# Side-chain changes in a minibinder against a GTA-gp10 family protein

The starting design was a 90-residue minibinder that laid its second and third helices against a GTA-gp10 family protein from Rhodobacterales. All structures and outcomes here were computed, and none was measured.

Target sequence: MGIAITAKRGGLVEELAGAPRSLILRNGEIERFEDIHGGIFALWDGFYGRGMKPTARQVRDLVALGLVGGGMDDADADRLVGALGPDENLHLYKIANGLIGVAFMPDTAEGGGDEVDPDADSPDEKKTDPALGE

Starting binder sequence: MAVELSEEEVREILSRPRVKRTLAEAARYVKFSLGSDPIDPDDLSDEDKEFIRGIAKQIYWLMRRYGGLNVSESFADDLYEAILEYAKER

Modelled complex:
Amino acid sequence: MGIAITAKRGGLVEELAGAPRSLILRNGEIERFEDIHGGIFALWDGFYGRGMKPTARQVRDLVALGLVGGGMDDADADRLVGALGPDENLHLYKIANGLIGVAFMPDTAEGGGDEVDPDADSPDEKKTDPALGE
Amino acid sequence: MAVELSEEEVREILSRPRVKRTLAEAARYVKFSLGSDPIDPDDLSDEDKEFIRGIAKQIYWLMRRYGGLNVSESFADDLYEAILEYAKER
């Protein structure tokens, strides 16, 4: 398997329609969402119980825009999401929330395998605080 | 089943640069959404606390699923408290 789909910084990889899909919300996708649905911060608040909960249309459009940001053309993204039945809506809700979360907080999705030990990252003695220089 | 973290393990994870940046971003969003900077934890309603706990749980889910942090769900409580600590600062 030389071609694995891995999440880009700020994005997710999730299984949709039987295959792993790359999803990312960049500024262009966010602007397109807001042109139709209103402010993305108000929507994000709704995922956590402030204001109105996101609608199924908002959730589905956000996922489709995530697929576009991940490289899928618009027609294919709309077709993919449009073919998913209502029984997928709770899964799509989780993905849509995660797309906003990782776009705004991309370090949540940083891979763990290459993570440097914070205490060992100062071989040059650049720290001024002996316990907490990071 | 996931293993409960010791206080030392929690402190180590919360001190990692990527986790610190995430906590700072989350605290900024909380301040923005609640319209208060700094946040006084003693002034938070139950609804405000649930909002912040929801954000902490989402950060936990993203870190667990995508961030290589294979820890128990109780770590979301530690994230909640950490977000509050960051949000207490201007």

On binder helix 2, Arg18 and Arg21 met target Asp107, while Tyr29, Phe32 and Ser33 covered a patch around target Phe41, Trp44 and Asp45. On helix 3, Phe51, Ile55 and Gln58 gathered around target Tyr48, Leu62 lay against the target helix bearing Gly98 and Gly101, and Arg65 and Tyr66 reached a target strand at Glu14.

## Step 1

The binder received valine in place of Ala26, tyrosine in place of Phe51, tyrosine in place of Arg65 and leucine in place of Tyr66. The predicted effect was strongly negative, and the variant could not be placed reliably on the target. Binder Arg65 had formed a salt bridge with target Glu14, and Tyr66 had hydrogen-bonded to target Glu14 and the Val13 backbone. Removing those groups may have loosened the hold on the strand.

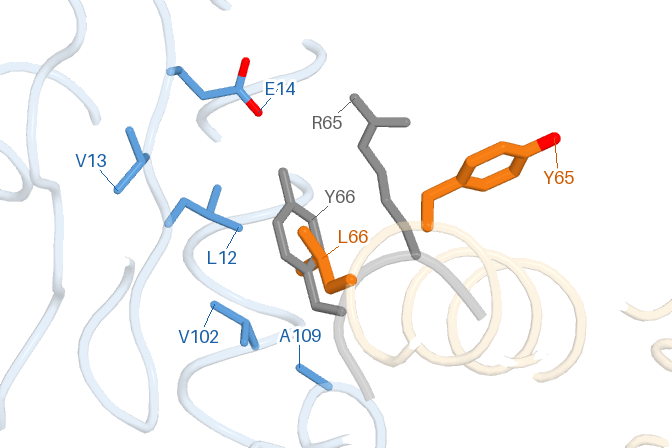
Leucine in place of binder Tyr66 and tyrosine in place of Arg65 near target Leu12, Val13 and Glu14, with old side chains gray, new ones orange and target residues blue. These views use one predicted model apiece and draw its polar contacts as dashes; the text counts only contacts that most of the models share.

## Step 2

Aspartate in place of Tyr29, alanine in place of Gln58, valine in place of Leu62 and glutamine in place of Tyr66 brought a large predicted loss. No dependable arrangement emerged. These binder side chains all shrank, plausibly withdrawing packing from target Trp44, Tyr48, Gly101 and Leu12 at once.

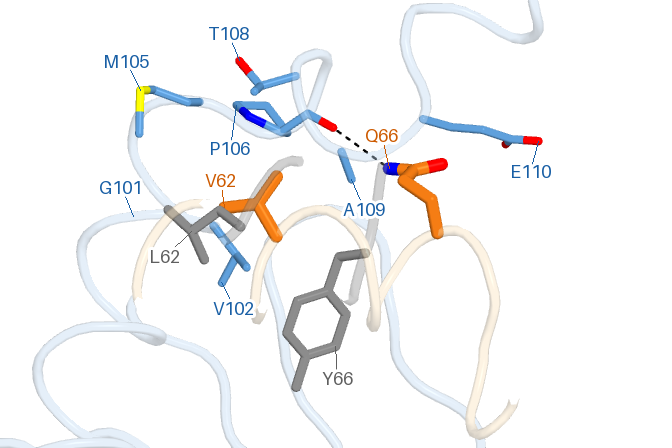
Glutamine in place of binder Tyr66 and valine in place of Leu62, near target Gly101, Val102 and Ala109.

## Step 3

With tryptophan in place of Phe51 and glutamate in place of Gln58, the binder underperformed in silico. The larger ring kept target Tyr48 and Arg50 but left Asp45, and the glutamate traded target Asn97 for a hydrogen bond to the Gly98 backbone. Binder Asp48 also lost its salt bridge to target Arg50, suggesting that the disturbance spread.

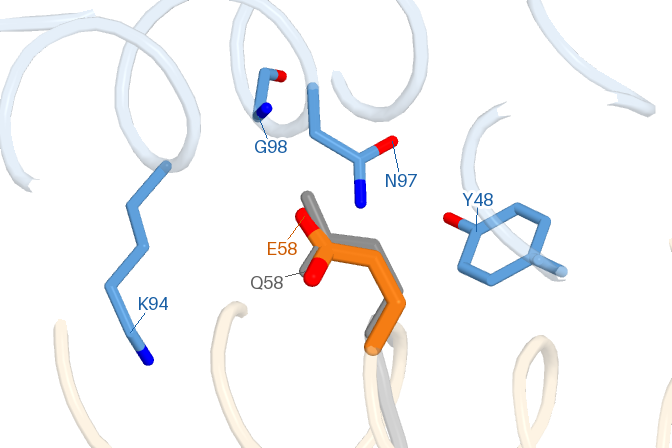
Glutamate in place of binder Gln58, near target Tyr48, Asn97 and Gly98.

## Step 4

Alanine in place of Arg16, tyrosine in place of Arg18, threonine in place of Ser33 and lysine in place of Met63 had a negative predicted effect. The binder shifted, and its Lys63 took over Arg18's hydrogen bonds to the target backbone at Asp107 and Glu110. However, binder Thr33 only grazed target Asp45 and Arg50, where serine had hydrogen-bonded, and binder Tyr29 lost its bonds to the target backbone.

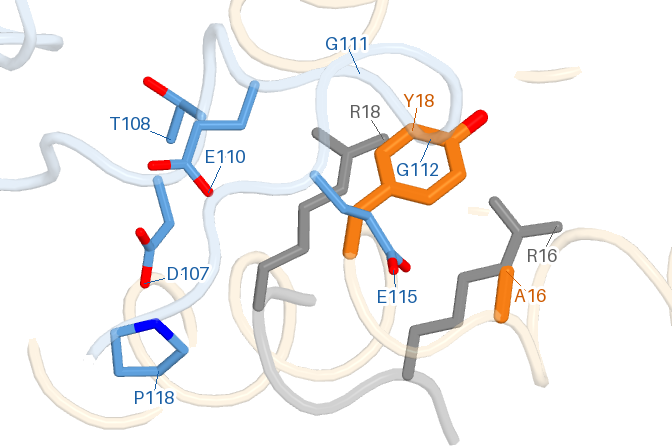
Tyrosine in place of binder Arg18 and alanine in place of Arg16, near target Asp107, Glu110 and Gly111.

## Step 5

Tyrosine in place of Arg18, now with proline in place of Ser33, gave a predicted loss. The binder moved, and its tyrosine rested against target Asp107 and Glu110 without arginine's hydrogen bonds. Proline, which has neither a hydroxyl nor a backbone NH, kept none of serine's bonds to target Asp45 and Arg50. Either change could have been responsible.

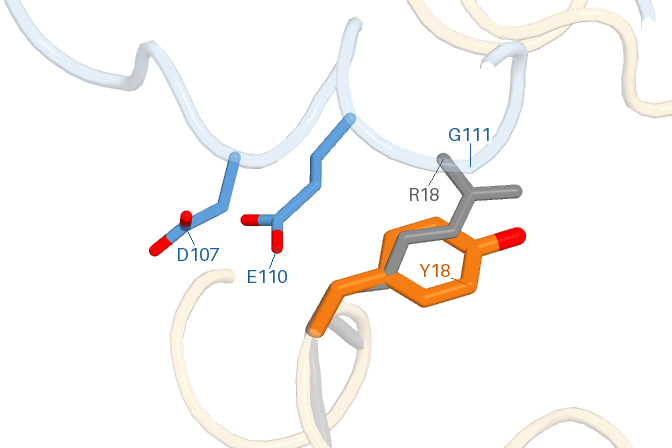
Tyrosine in place of binder Arg18 near target Asp107, Glu110 and Gly111, with the old binder overlaid on the new pose.

## Step 6

A binder with methionine in place of Phe32 and isoleucine in place of Gln58 outperformed the start in silico. Methionine kept the contact with target Phe41. Isoleucine gave up a hydrogen bond to the target Asn97 backbone but packed against Gly98 as well as Tyr48 and Asn97, so nonpolar contact may have compensated. Both changes were carried into the incumbent, the best design so far.

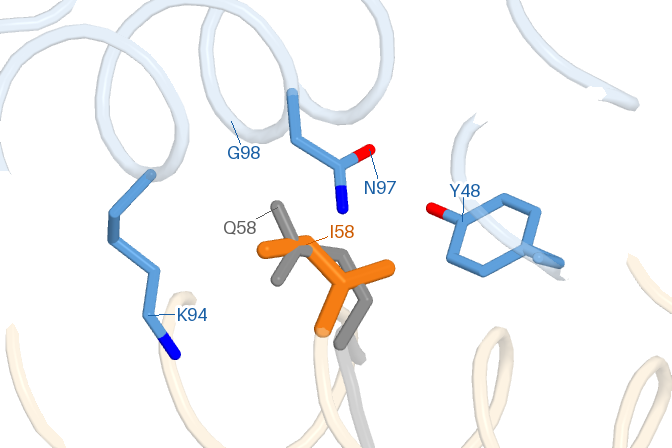
Isoleucine in place of binder Gln58, near target Tyr48, Asn97 and Gly98.

## Step 7

Next came lysine in place of Arg21, phenylalanine in place of Met32, valine in place of Leu34 and lysine in place of Arg65. The predicted loss was large. Binder Lys65 preserved the salt bridge to target Glu14, but Lys21 hardly reached target Asp107, Val34 only brushed target Arg50, and Phe32 found no lasting partner. Keeping charge or hydrophobicity was apparently insufficient when reach and shape changed.

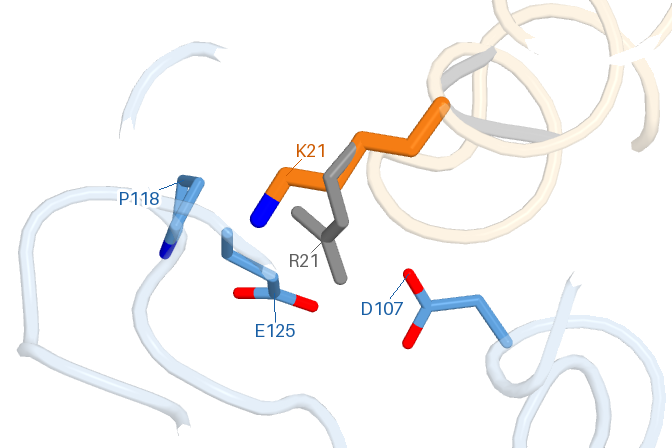
Lysine in place of binder Arg21 near target Asp107, with the old binder overlaid on the new pose.

## Step 8

Isoleucine in place of Glu25 and histidine in place of Ile58 produced a predicted gain, and both joined the incumbent. Binder His58 still packed against target Tyr48 and Asn97 and now hydrogen-bonded to them, as a flat ring with polar nitrogens can. Binder Ile25 gave target Met105 a nonpolar neighbor instead of a charged one. Either could have helped.

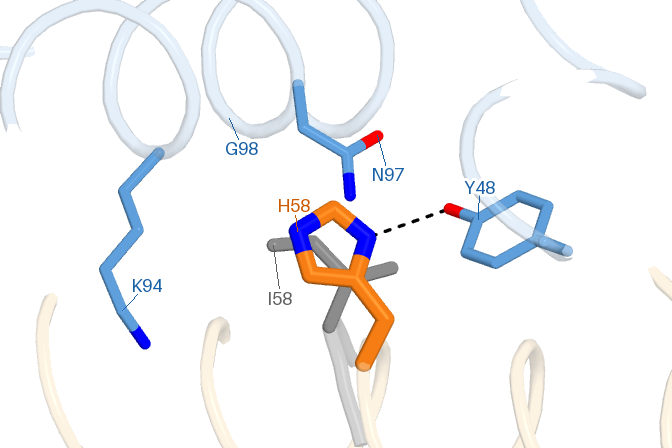
Histidine in place of binder Ile58, near target Tyr48 and Asn97.

## Step 9

With valine in place of Thr22 and histidine in place of Tyr29, the predicted effect was negative. Binder Val22 touched target Asp107 instead of Met105, a less natural partner for a nonpolar group. Binder His29 retained target Trp44, Tyr48 and a bond to the Asp45 side chain, but lost Phe41 and the Asp45 backbone, perhaps through its shorter reach.

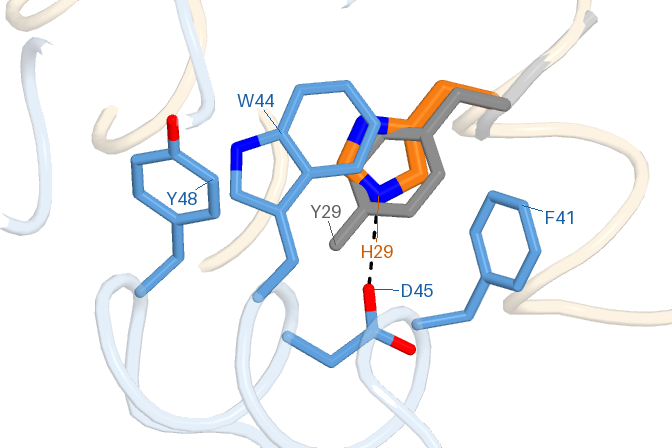
Histidine in place of binder Tyr29, near target Phe41, Trp44, Asp45 and Tyr48.

## Step 10

Tryptophan in place of Tyr29 and isoleucine in place of Leu62 made the binder underperform by a wide margin in silico. Tryptophan lost target Phe41 and the Asp45 backbone bond. Isoleucine added contact with target Val102 and Ala109 as the binder shifted. The new shapes may have fitted poorly, although the contacts alone did not explain so large a drop.

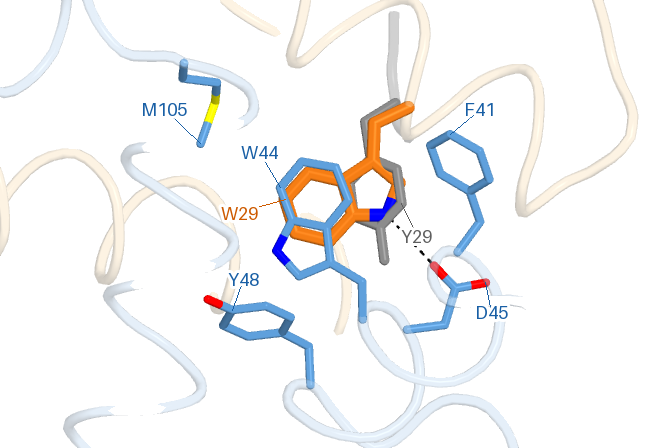
Tryptophan in place of binder Tyr29, near target Phe41, Trp44 and Asp45.

## Step 11

Glutamine in place of Asp48 and histidine in place of Leu62 in the binder were predicted to destabilize the complex greatly. Neutral glutamine could not keep the salt bridge to target Arg50. Histidine lay against target Val102 rather than Gly101, and the displaced binder lost the hydrogen bond from its His58 to target Asn97.

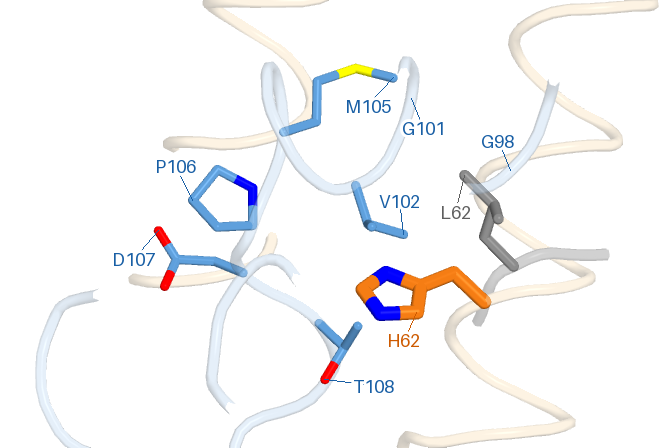
Histidine in place of binder Leu62, near target Gly101, Val102 and Thr108.

## Step 12

The binder took glutamate in place of Tyr29 and glutamate in place of Asp48, at a steep predicted loss. Its position on the target became uncertain, leaving no new contacts to interpret. A likely problem was putting a carboxylate where tyrosine had met the target's aromatic rings and acidic Asp45.

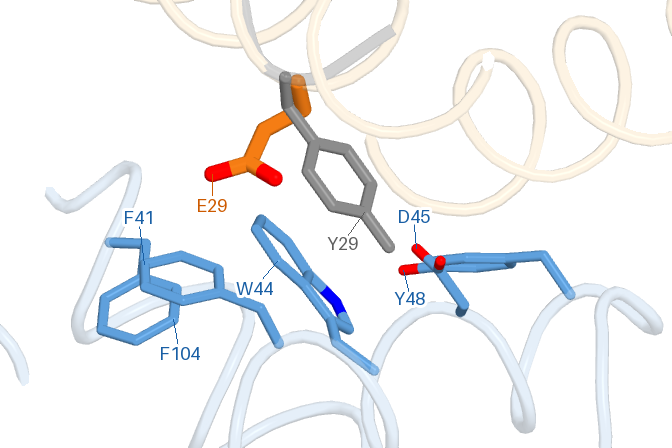
Glutamate in place of binder Tyr29 near target Trp44 and Asp45, with the variant overlaid on the earlier pose.

## Step 13

This step combined arginine in place of Tyr29, arginine in place of Met32, tyrosine in place of Phe51 and glutamate in place of Ile55. The predicted effect was sharply negative. In a shifted pose, binder Arg29 formed a salt bridge with target Asp45 and Glu55 hydrogen-bonded to target Tyr48, but neither arginine covered target Phe41. So much charge probably suited this aromatic surface poorly.

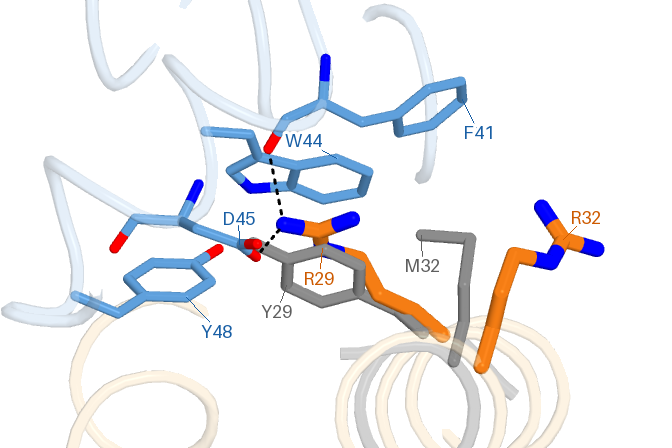
Arginines in place of binder Tyr29 and Met32, near target Phe41, Trp44 and Asp45.

## Step 14

Isoleucine in place of Val3, threonine in place of Ser6, asparagine in place of Gly54 and tryptophan in place of Tyr60 were predicted to stabilize the complex, and all entered the incumbent. Of these binder residues, only Asn54 steadily touched the target, packing against Tyr48 and hydrogen-bonding to its backbone where glycine had scarcely reached. That was the most visible explanation, but the binder also shifted and its Trp61 regained contact with target Lys94, so the other changes may have contributed.

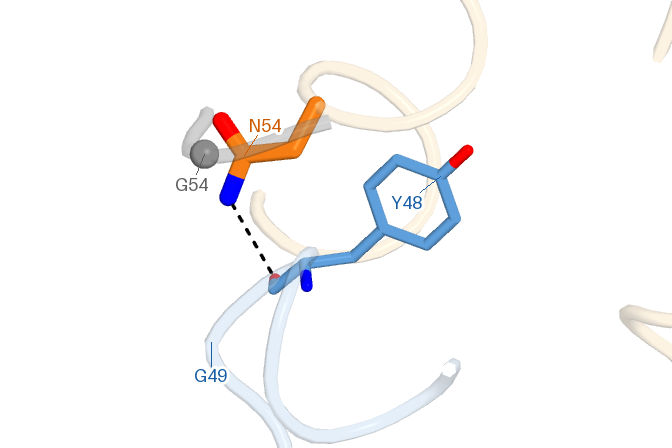
Asparagine in place of binder Gly54, near target Tyr48 and Gly49.

## Step 15

Arginine in place of Asn54 and tyrosine in place of Leu62 led to a large predicted loss. Binder Arg54 lost the bond to the target Tyr48 backbone and brought its positive charge close to target Lys53. Binder Tyr62 reached target Leu12, Gly98 and Val102 instead of Gly101 and Thr108, and the pose moved. Repulsion and excess bulk were both plausible causes.

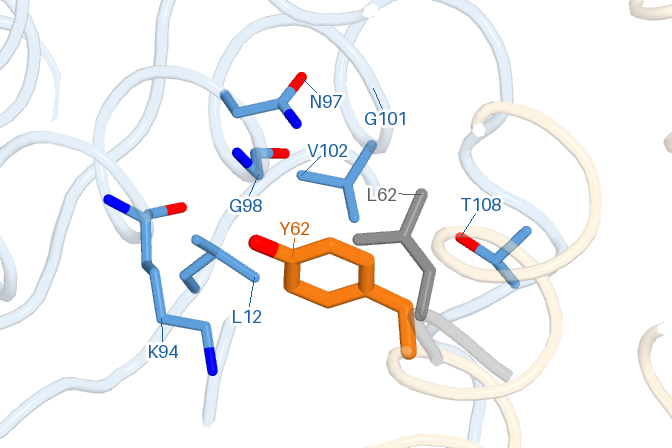
Tyrosine in place of binder Leu62, near target Leu12, Gly98 and Val102.

## Step 16

Given histidine in place of Arg21, glutamine in place of Ser33, tyrosine in place of His58 and glutamine in place of Leu62, the binder underperformed severely in silico. Its Tyr58 made extensive contacts, reaching target Trp44, Gly101 and Met105. Yet the repositioned binder lost the salt bridges from Arg21 to target Asp107 and from Asp48 to target Arg50, along with Ser33's hydrogen bonds. Those losses may have outweighed the local additions.

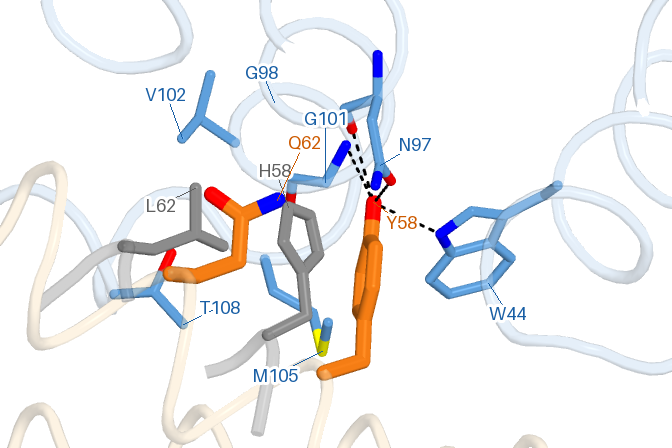
Tyrosine in place of binder His58 and glutamine in place of Leu62, near target Trp44, Asn97 and Gly101.

## Step 17

Arginine in place of Ser15 and leucine in place of Met63 had an essentially neutral predicted effect, so the incumbent stayed. Although the binder shifted, its position 15 still had no stable target partner, and leucine packed against target Thr108 as methionine had, consistent with either nonpolar side chain serving there.

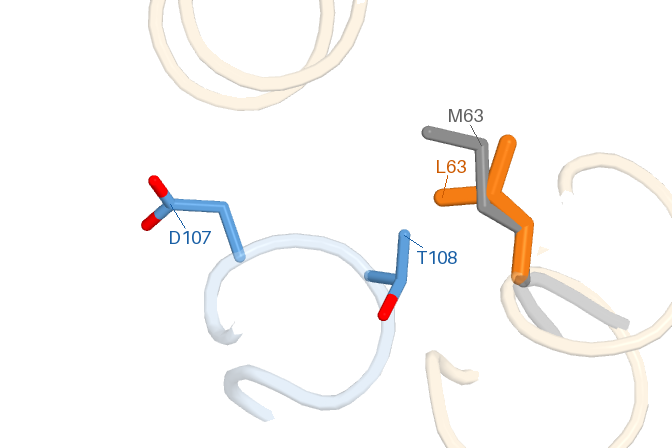
Leucine in place of binder Met63 near target Asp107 and Thr108, with the old binder overlaid on the new pose.

## Step 18

Isoleucine in place of Glu12, leucine in place of Tyr29, phenylalanine in place of Met32 and tryptophan in place of Phe51 left the binder about level in silico and were not kept. In an altered pose, its Leu29 lost the hydrogen bonds to target Asp45 but packed against target Phe41, Trp44 and Phe104. Binder Trp51 spread over more surface and bonded to the target Asp45 backbone, possibly compensating. Binder Phe32 held target Phe41, while Ile12 made no regular contact.

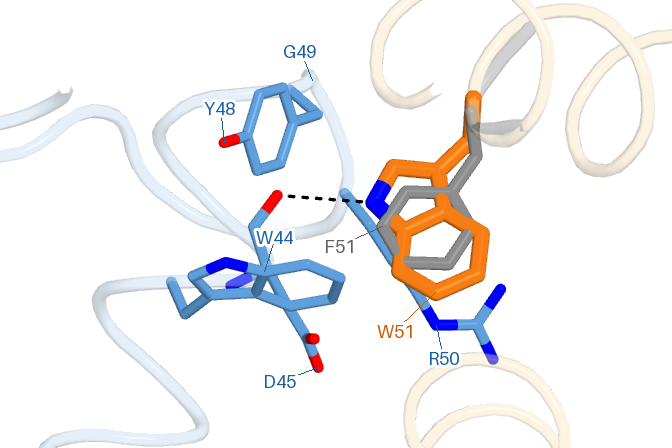
Tryptophan in place of binder Phe51, near target Trp44, Asp45, Tyr48 and Arg50.

## The final design

The best design came from step 14 and far outperformed the start in silico. It carried Met32 from step 6, Ile25 and His58 from step 8, and Ile3, Thr6, Asn54 and Trp60 from step 14, and its interface was predicted with confidence.

Final binder sequence: MAIELTEEEVREILSRPRVKRTLAIAARYVKMSLGSDPIDPDDLSDEDKEFIRNIAKHIWWLMRRYGGLNVSESFADDLYEAILEYAKER

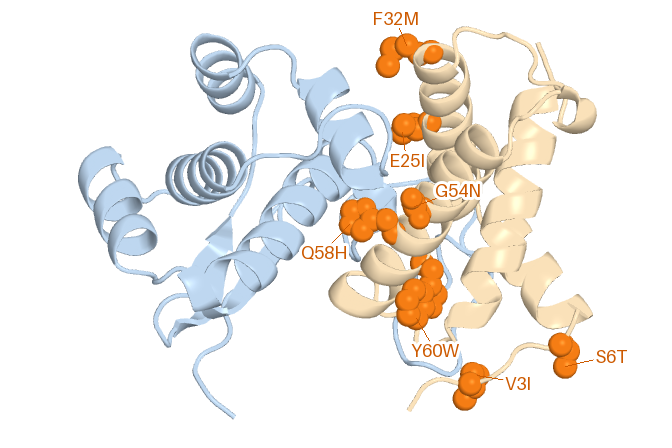
The whole final complex, with the target pale blue, the binder pale orange and side chains that differ from the start as orange spheres.

## What this target wants from a binder

No change was tested alone, so these preferences are inferences. Around target Tyr48, the predictions favored packing combined with uncharged hydrogen-bonding groups: binder Phe51 and Ile55 for the former, Asn54 and His58 for both. The neighboring target patch at Phe41, Trp44 and Asp45 suited binder Tyr29, a nonpolar residue at 32 and the small hydroxyl of Ser33. Leucine was tolerated at 29 in a combination that included Trp51.

Along the target stretch from Gly101 to Thr108, they favored nonpolar binder residues: isoleucine at 25, methionine or leucine at 63, and especially Leu62, whose every replacement accompanied a large predicted loss. At the edges, they favored complementary charges, with binder Arg18 and Arg21 at target Asp107, binder Asp48 at target Arg50, and binder Arg65, supported by Tyr66, at target Glu14.

The predictions argued against charge at binder position 29, arginine at 54, replacing Ser33 or Leu62, and giving up established salt bridges for extra contact elsewhere.